The surface we are looking at belongs to a MurNAc-LAA domain-containing protein. It is built around a helix with a run of hydrophobic side chains and several charged ones near one end. A short strand lies alongside, and nearby loops contribute aromatic rings and lysines. Covering this surface is a helical minibinder of 80 residues.

Here is the target sequence: MGTSASILTSPNKYTPERLLADSIISAFHADVMLNFHNSKNYASGGQFLSTTLSISDKNVRENNDSFLLYVDALDNPHLDFFYNQDVGLDSNNKLYQVGTMEDIYGVEELVFRFVYHYLESNPDDYFWVADYDWVYSWEDMQKLKSVPYDSDWCYKNPKHSTND

And here is the starting binder: MKNLLELLESMTEEQRKSVVEELKRIYKDVRGEDISDEEAEDKIDKFIKELRDAVDKGKDVPGSPDVYEVAQAMSAIVNQ

Backbone model:
Amino acid sequence: MGTSASILTSPNKYTPERLLADSIISAFHADVMLNFHNSKNYASGGQFLSTTLSISDKNVRENNDSFLLYVDALDNPHLDFFYNQDVGLDSNNKLYQVGTMEDIYGVEELVFRFVYHYLESNPDDYFWVADYDWVYSWEDMQKLKSVPYDSDWCYKNPKHSTND
Amino acid sequence: MKNLLELLESMTEEQRKSVVEELKRIYKDVRGEDISDEEAEDKIDKFIKELRDAVDKGKDVPGSPDVYEVAQAMSAIVNQ
């Protein structure tokens, strides 16, 4: 029942240090709990491989009240490119699929708060829920913030808003 | 990057103590190392200096193990 999502960012802009820093600040402004789940962060030569963030609500005690976010190094074999998927972007854009989030079902409001602040800091990036054919831009998140919260926000195409 | 620098430069004494304690915990967990308060403070100061230089020059912070551990220790502030 886990639902996954990710950040789409330009290959020219991504470093794991930047994503990590932006994730910390996004968590701070989203007023969430941030924990790290690391058994091993580094290759045998001391090169960073990955870290996993667990993001949860500060007042919640249940197991389904968190999502995971992965920060992967550029040469980590689990780093994925976002290729040849029609999500309404220019087909010549080649993006990294980074910051993969898992277990977002049931914590969509938590994801909203985090993603809003992440895209505020990175307005050229996108948020994508796996298997959907659309993305959320910074402009989309601003529009979503300006109306009453919709608990299904990340399962609806933001470009299909009805006329005012 | 600039927002993280601002947060780090504006830490209260209590926030800084919390980050020091969390960094010591992280070094124990990740590297199996016991570091002193002074060593933790030095790593935090070095990170702030590196971050400030990167912000001033419009560059990203260079990757290193200490960068990741200090960044992780910022959870002590986030979680307050």
């Amino acid at each position: 029942m886990g639902t996954s999502a990710s950040i789409l960012t330009s290959p020219n802009k991504y470093t794991p240090e930047r994503l990590l820093a932006d994730s910390i600040i996004s968590a701070f402004h989203a007023d969430v709990m941030l924990n790290f789940h690391n058994s091993k962060n580094y290759a045998s030569g001391g090169q960073f491989l990955s870290t996993t963030l667990s993001i949860s609500d500060k007042n919640v005690r249940e197991n389904n009240d968190s999502f995971l976010l992965y920060v992967d190094a550029l040469d980590n074999p689990h780093l994925d490119f976002f290729y040849n998927q029609d999500v309404g972007l220019d087909s010549n854009n080649k993006l990294y699929q980074v910051g993969t989030m898992e277990d977002i079902y049931g914590v969509e409001e938590l994801v909203f708060r985090f993603v809003y602040h992440y895209l505020e800091s990175n307005p050229d990036d996108y948020f994508w829920v796996a298997d959907y054919d659309w993305v959320y831009s910074w402009e989309d998140m601003q529009k979503l913030k300006s109306v009453p919260y919709d608990s299904d926000w990340c399962y609806k195409n933001p470009k299909h808003s009805t006329n005012d | 990057m600039k927002n993280l620098l601002e947060l780090l430069e504006s830490m209260t004494e209590e926030q800084r103590k919390s980050v020091v304690e969390e960094l010591k915990r992280i070094y124990k967990d990740v590297r199996g190392e016991d570091i002193s308060d002074e060593e933790a403070e030095d790593k935090i100061d070095k990170f702030i200096k590196e971050l400030r230089d990167a912000v001033d020059k419009g560059k990203d912070v260079p990757g290193s193990p200490d960068v990741y551990e200090v960044a992780q220790a910022m959870s002590a502030i986030v979680n307050q």

The binder's first helix rests against the target helix, while its fourth reaches across helix, strand and loops. Every structure and binding effect we discuss is inferred by computation, and none has been measured. At each step we mutate the incumbent, meaning the best design so far, and carry the mutations forward only if the variant beats it.

## Step 1: Q72V

We begin in the fourth helix with Q72V, and computed binding goes down sharply. The binder's Gln72 lies against Phe36 on the target strand, and valine does too, so the contacts alone don't explain the loss. Glutamine's polar reach may matter, or the branched valine may sit poorly in a helix.

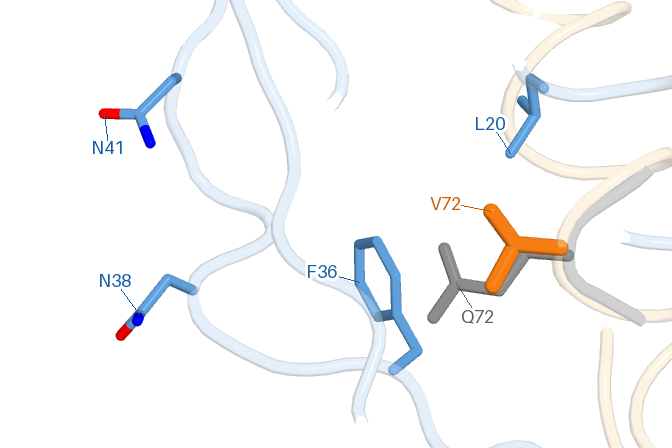
Q72V near target Leu20, Phe36, Asn38 and Asn41, with the old side chain in gray, the new one in orange and target residues in blue. The close-ups each come from a single predicted structure, whose polar contacts are dashed; the description keeps to bonds found in a majority of the models.

## Step 2: L7R

L7R, in the first helix, is expected to reduce affinity greatly. Leu7 meets the ring of target Phe28, whereas the arginine variant cannot be placed reliably on the target. A charged group is probably a poor substitute at this oily contact.

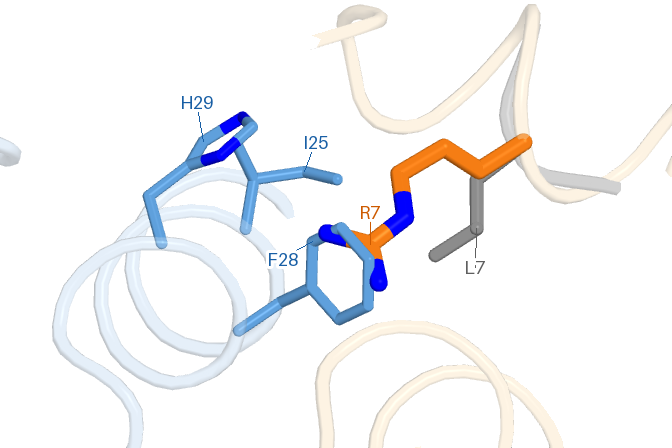
L7R, with the variant laid onto the earlier design's pose, beside target Ile25, Phe28 and His29.

## Step 3: Y68E

With Y68E, back in the fourth helix, computed binding goes down steeply. Tyr68 nestles among target Leu20, Tyr42 and Phe48 and hydrogen-bonds to Glu17. Glutamate stays by the target's rings and hydrogen-bonds to Tyr42 and Thr51, but leaves Glu17 and Leu20, and contacts shift elsewhere too. The likely cost is lost hydrophobic surface, plus a negative charge near the target's Glu17.

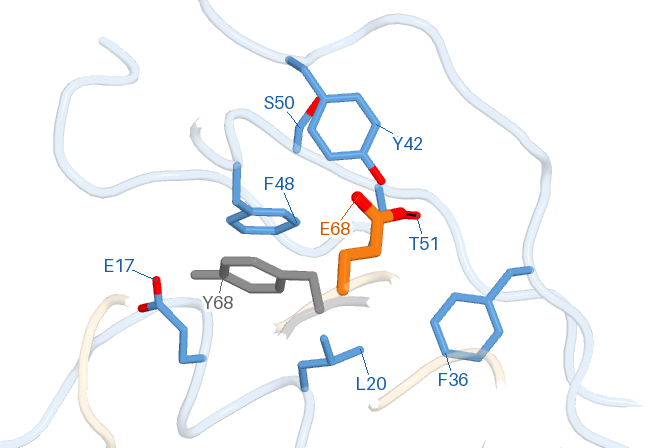
Y68E among target residues including Glu17, Leu20, Tyr42, Phe48 and Thr51.

## Step 4: Y68G

Y68G removes that side chain altogether, and it is expected to reduce affinity, though less severely. Glycine gives up the tyrosine's contacts and only grazes target Asn41 and Tyr42. Apparently an empty space here is easier to tolerate than an acid.

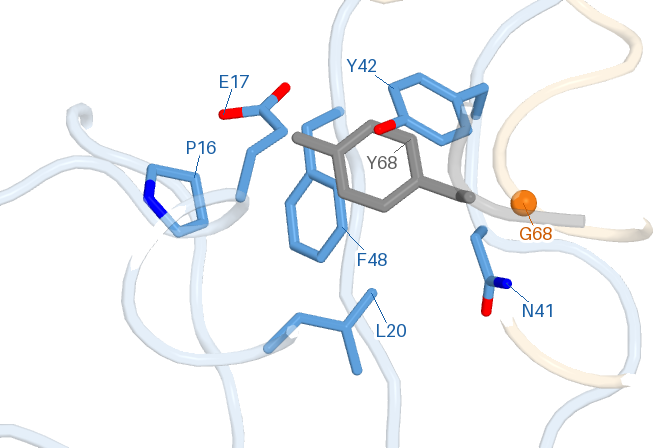
Y68G with target Glu17, Leu20, Asn41, Tyr42 and Phe48 in view.

## Step 5: V78D

Near the end of the fourth helix we try V78D, and computed binding goes down a long way. Val78 tucks against target Ala27, Phe28 and Leu34, while its backbone hydrogen-bonds to Lys58. With aspartate, no dependable bound arrangement emerges, plausibly because a carboxylate would have to shed its water to enter that nonpolar hollow.

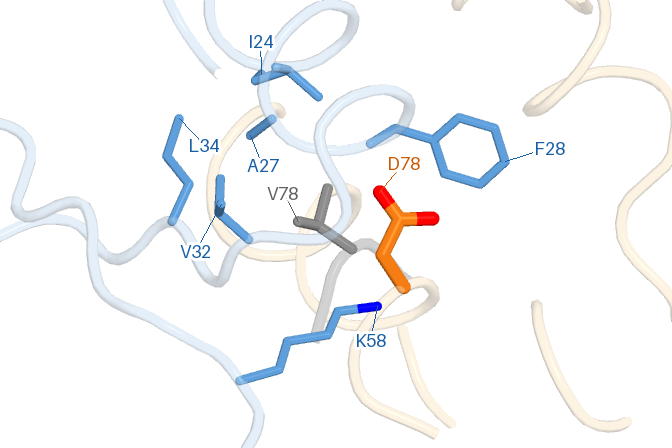
V78D beside target Ile24, Ala27, Phe28, Val32, Leu34 and Lys58.

## Step 6: Y68V

Computed binding goes down with Y68V. Valine still touches target Glu17, Tyr42 and Phe48, but it misses Leu20 and cannot make the hydrogen bond to Glu17. The binder's Pro65 also stops resting against target Tyr42. A small hydrophobic group seems to do only part of tyrosine's job.

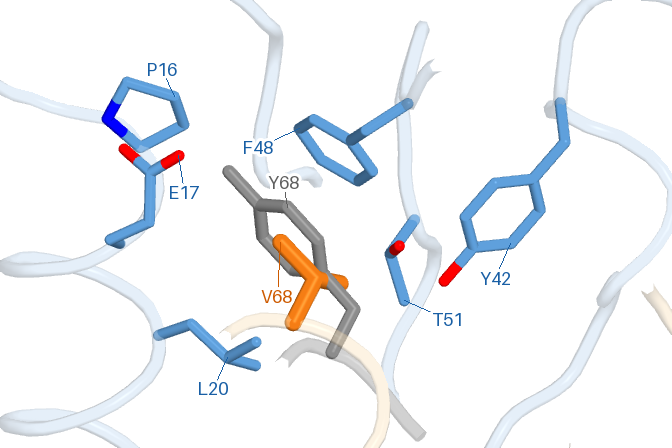
Y68V and its target neighbors, including Glu17, Leu20, Tyr42 and Phe48.

## Step 7: G63R

G63R, in the loop before the fourth helix, leaves computed binding about level. Glycine only brushes target Glu17, whereas arginine leans on it and forms a salt bridge. Perhaps the ion pair just repays the cost of displacing water and ordering a long side chain. The starting design remains the incumbent.

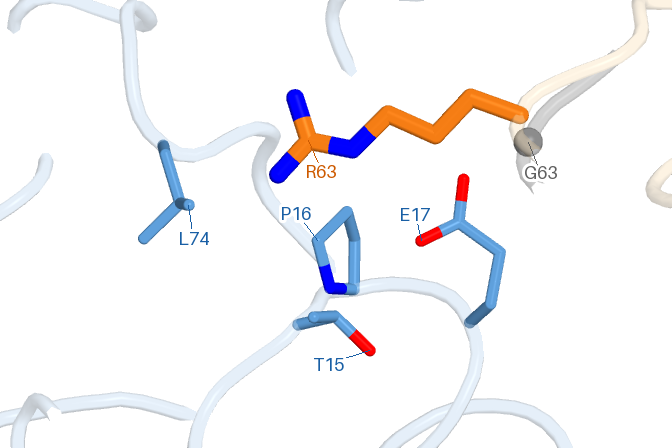
G63R near target Thr15, Pro16, Glu17 and Leu74.

## Step 8: N79S

N79S, at the tip of the fourth helix, is expected to reduce affinity substantially. Asn79 sits against target Met33 and hydrogen-bonds to the backbone of Leu34. The serine variant has no trustworthy placement. Serine is polar too, but it may be too short to reach the strand as the amide does.

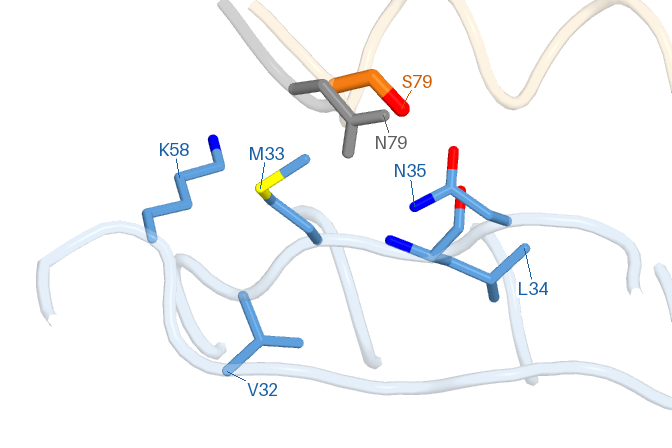
N79S alongside target Val32, Met33, Leu34, Asn35 and Lys58.

## Step 9: V30I+N79F

For the pair V30I+N79F, computed binding goes down heavily. Position 30, in the binder's second helix, has no consistent target partner as either valine or isoleucine. The binder now docks differently, with Phe79 away from the strand and among target Pro16, Glu17, Leu20, Phe48 and Val71. Losing the asparagine's hydrogen bond is a plausible cause, although we cannot separate the two mutations.

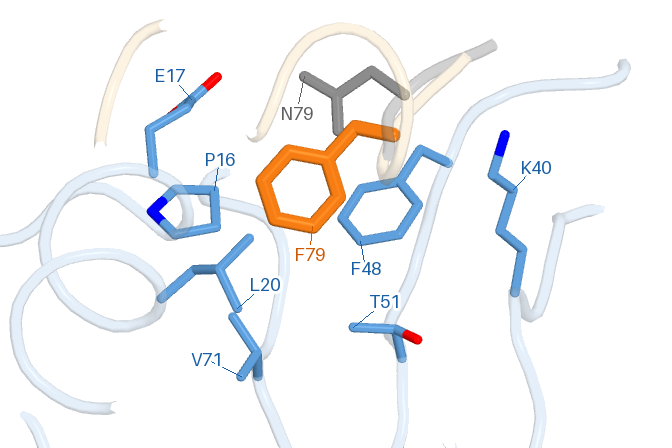
N79F, with the old binder laid onto the new pose, near target Pro16, Glu17, Leu20, Phe48 and Val71.

## Step 10: Y68V+Q72V

Y68V+Q72V combines two mutations we have seen singly, and it is expected to reduce affinity by a wide margin. The original residues span target Glu17, Leu20, Phe36, Tyr42 and Phe48, but the double variant's position is too uncertain to assign contacts. Neither valine appears to compensate for the other.

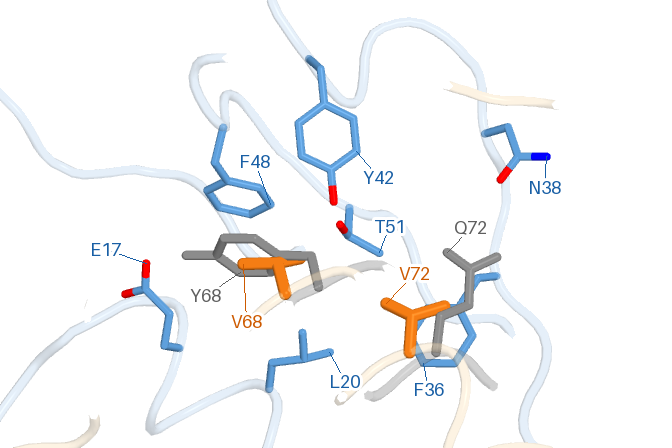
Y68V+Q72V facing target Glu17, Leu20, Phe36, Tyr42 and Phe48.

## Step 11: A71F

In the middle of the fourth helix we try A71F, and computed binding goes up. Alanine reaches only target Leu20. Phenylalanine keeps that contact and extends along the target helix to Glu17, Ala21 and Ile24, probably burying nonpolar surface that a methyl group leaves uncovered. This variant becomes the incumbent.

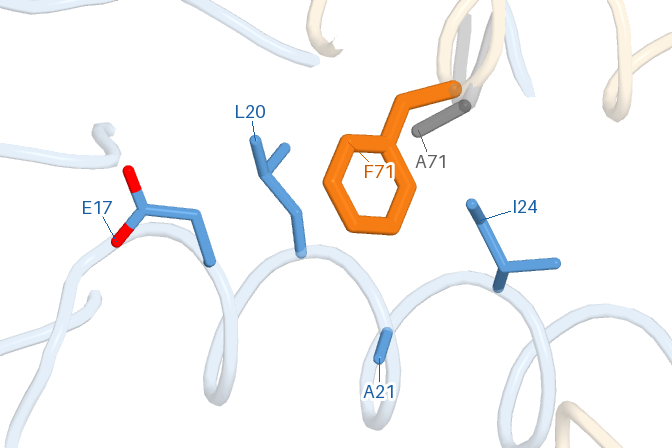
A71F against target Glu17, Leu20, Ala21 and Ile24.

## Step 12: M1W

M1W, at the binder's amino terminus, is expected to reduce affinity markedly. In the incumbent, Met1 touches target Arg18 and Ala21. Tryptophan keeps both and adds Glu17, but binder Leu4 parts from target Ala21, and binder Asp60 from target Thr15. The rigid ring may make room for itself at the expense of the surrounding fit.

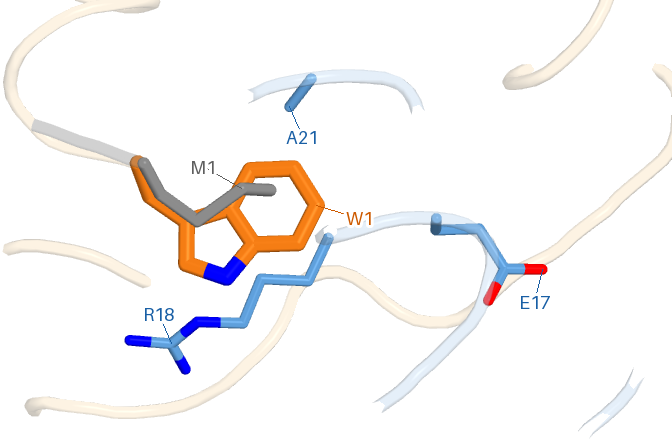
M1W next to target Glu17, Arg18 and Ala21.

## Step 13: P62K+G63W

Computed binding is essentially unchanged by the loop mutations P62K+G63W. Lysine, like the proline it replaces, merely skims target Glu17. Trp63 goes further than glycine, contacting target Glu17 and Phe48 and making a backbone hydrogen bond with Glu17. Meanwhile, binder Tyr68 trades target Glu17 for Phe36 and Thr51, so gains and losses may cancel. Neither mutation is kept.

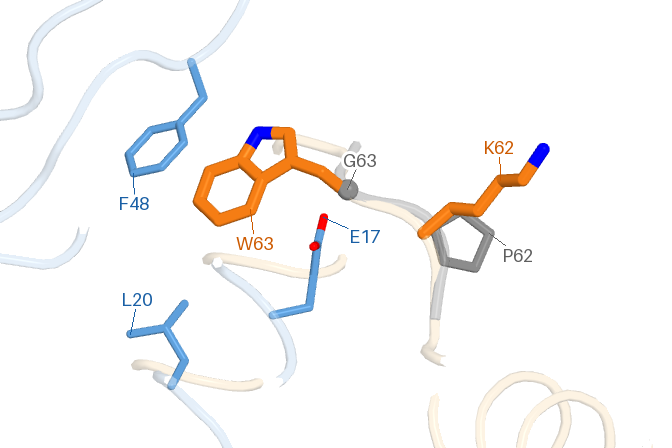
P62K+G63W with target Glu17, Leu20 and Phe48.

## Step 14: L4Y+I77S

When we introduce L4Y+I77S, computed binding goes down sharply. In the first helix, Tyr4 retains leucine's contacts with target Ala21 and Ile25 and adds Ile24. In the fourth, serine gives up isoleucine's hold on target Phe28. Binder Leu7 and Met74 also lose touch with target Ile25 and Ile24, respectively. Crowding by the tyrosine, lost hydrophobic cover at the serine, or both could be responsible.

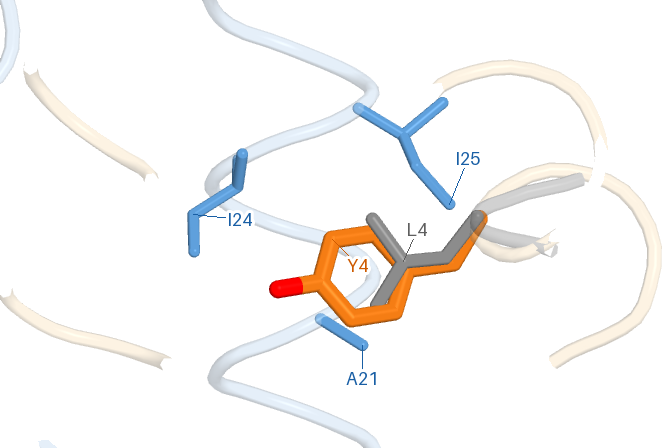
L4Y beside target Ala21, Ile24 and Ile25.

## Step 15: V61L

V61L, in the loop before the fourth helix, is expected to enhance affinity. Valine hardly reaches target Glu17, while the longer leucine settles against it. Elsewhere, binder Tyr68 gains contact with target Lys40, binder Glu69 forms a salt bridge with that lysine, and binder Ser75 meets target Leu34. The extra reach may help seat the whole helix. The new incumbent carries both A71F and V61L.

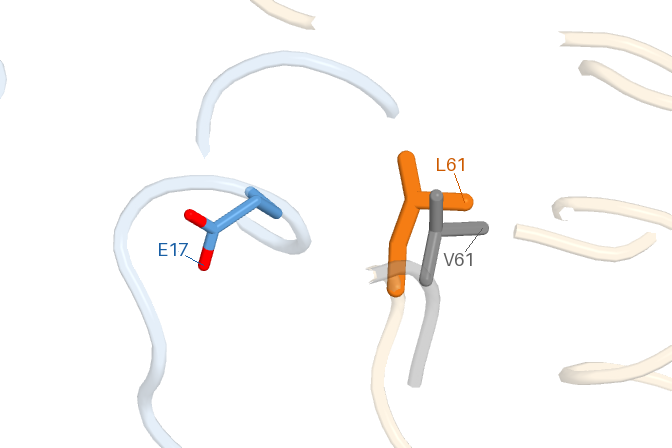
V61L next to target Glu17.

## Step 16: Y68W

Y68W supplies a larger ring, and computed binding goes down. Tryptophan keeps target Leu20 and Phe48 and hydrogen-bonds to Tyr42, but lacks tyrosine's contacts with Glu17 and Lys40. That target lysine also loses its salt bridge to binder Glu69 and its hydrogen bond to binder Gln72. The added bulk seems to unsettle this polar network, and we keep the tyrosine.

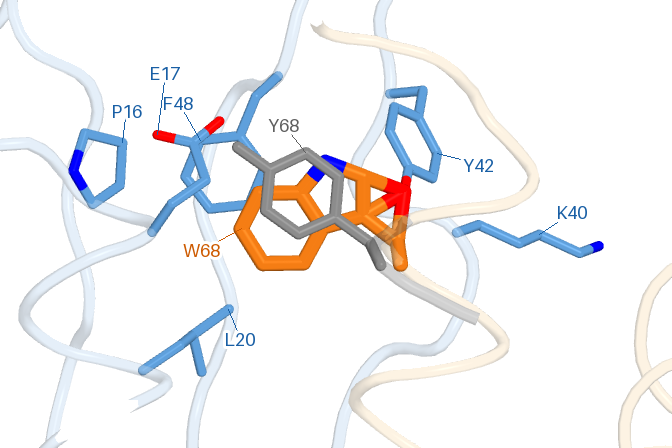
Y68W among target Pro16, Glu17, Leu20, Lys40, Tyr42 and Phe48.

## Step 17: V30E+M74L

Together, V30E+M74L are expected to enhance affinity. Where Val30 has no lasting contact, glutamate reaches from the second helix to form a salt bridge with target Lys40. In the fourth helix, Leu74 rests on target Ile24 just as methionine does. The charge pairing may help, as may the less flexible leucine, but neither is tested alone. Both are carried forward.

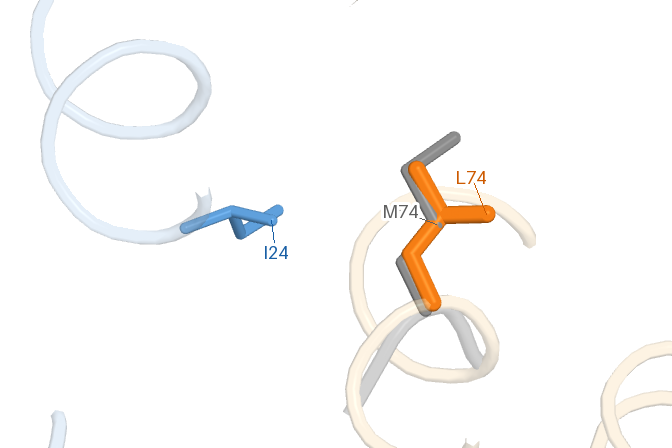
M74L against target Ile24.

## What this target wants

The best design overall carries V30E+V61L+A71F+M74L. Its computed binding is far above that of the start, and its interface is predicted with confidence.

Here is its sequence: MKNLLELLESMTEEQRKSVVEELKRIYKDERGEDISDEEAEDKIDKFIKELRDAVDKGKDLPGSPDVYEVFQALSAIVNQ

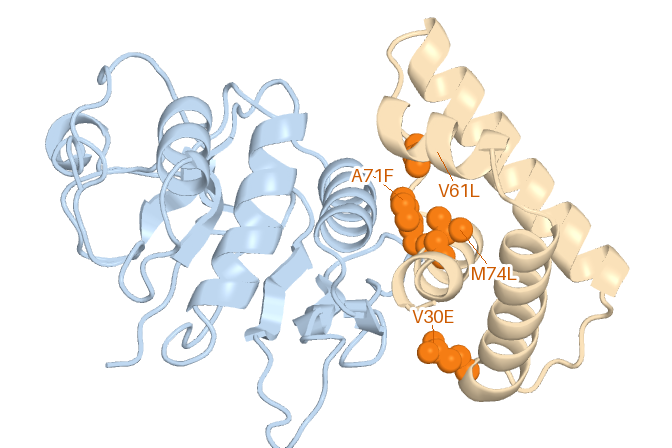
The whole final complex, with the target in pale blue, the binder in pale orange and the side chains that differ from the start as orange spheres.

The predictions favor a binder that covers the target helix with hydrophobic side chains. On the binder, that means phenylalanine at 71, over target Leu20, Ala21 and Ile24, and aliphatic residues at 4, 7, 74, 77 and 78, continuing the cover to target Phe28. Leucine at binder position 61 extends it the other way, to target Glu17.

Around that core, they favor polar groups with suitable reach. Tyrosine at binder position 68, offering both a ring and a hydroxyl, outperforms every replacement tried. Binder Asn79 hydrogen-bonds to the target strand, and binder Glu30, Glu69 and Gln72 gather around target Lys40.

The things to avoid, on these predictions, are charges like those tried at binder positions 7, 68 and 78, valine at 72, serine at 79 and tryptophan at 1. Tyrosine at 4, serine at 77 and phenylalanine at 79 are suspect too, though each appears only in a pair. Extra contacts from position 63 bring no clear computed gain. Added bulk fares best where it reaches uncovered target surface while leaving the neighboring interactions in place.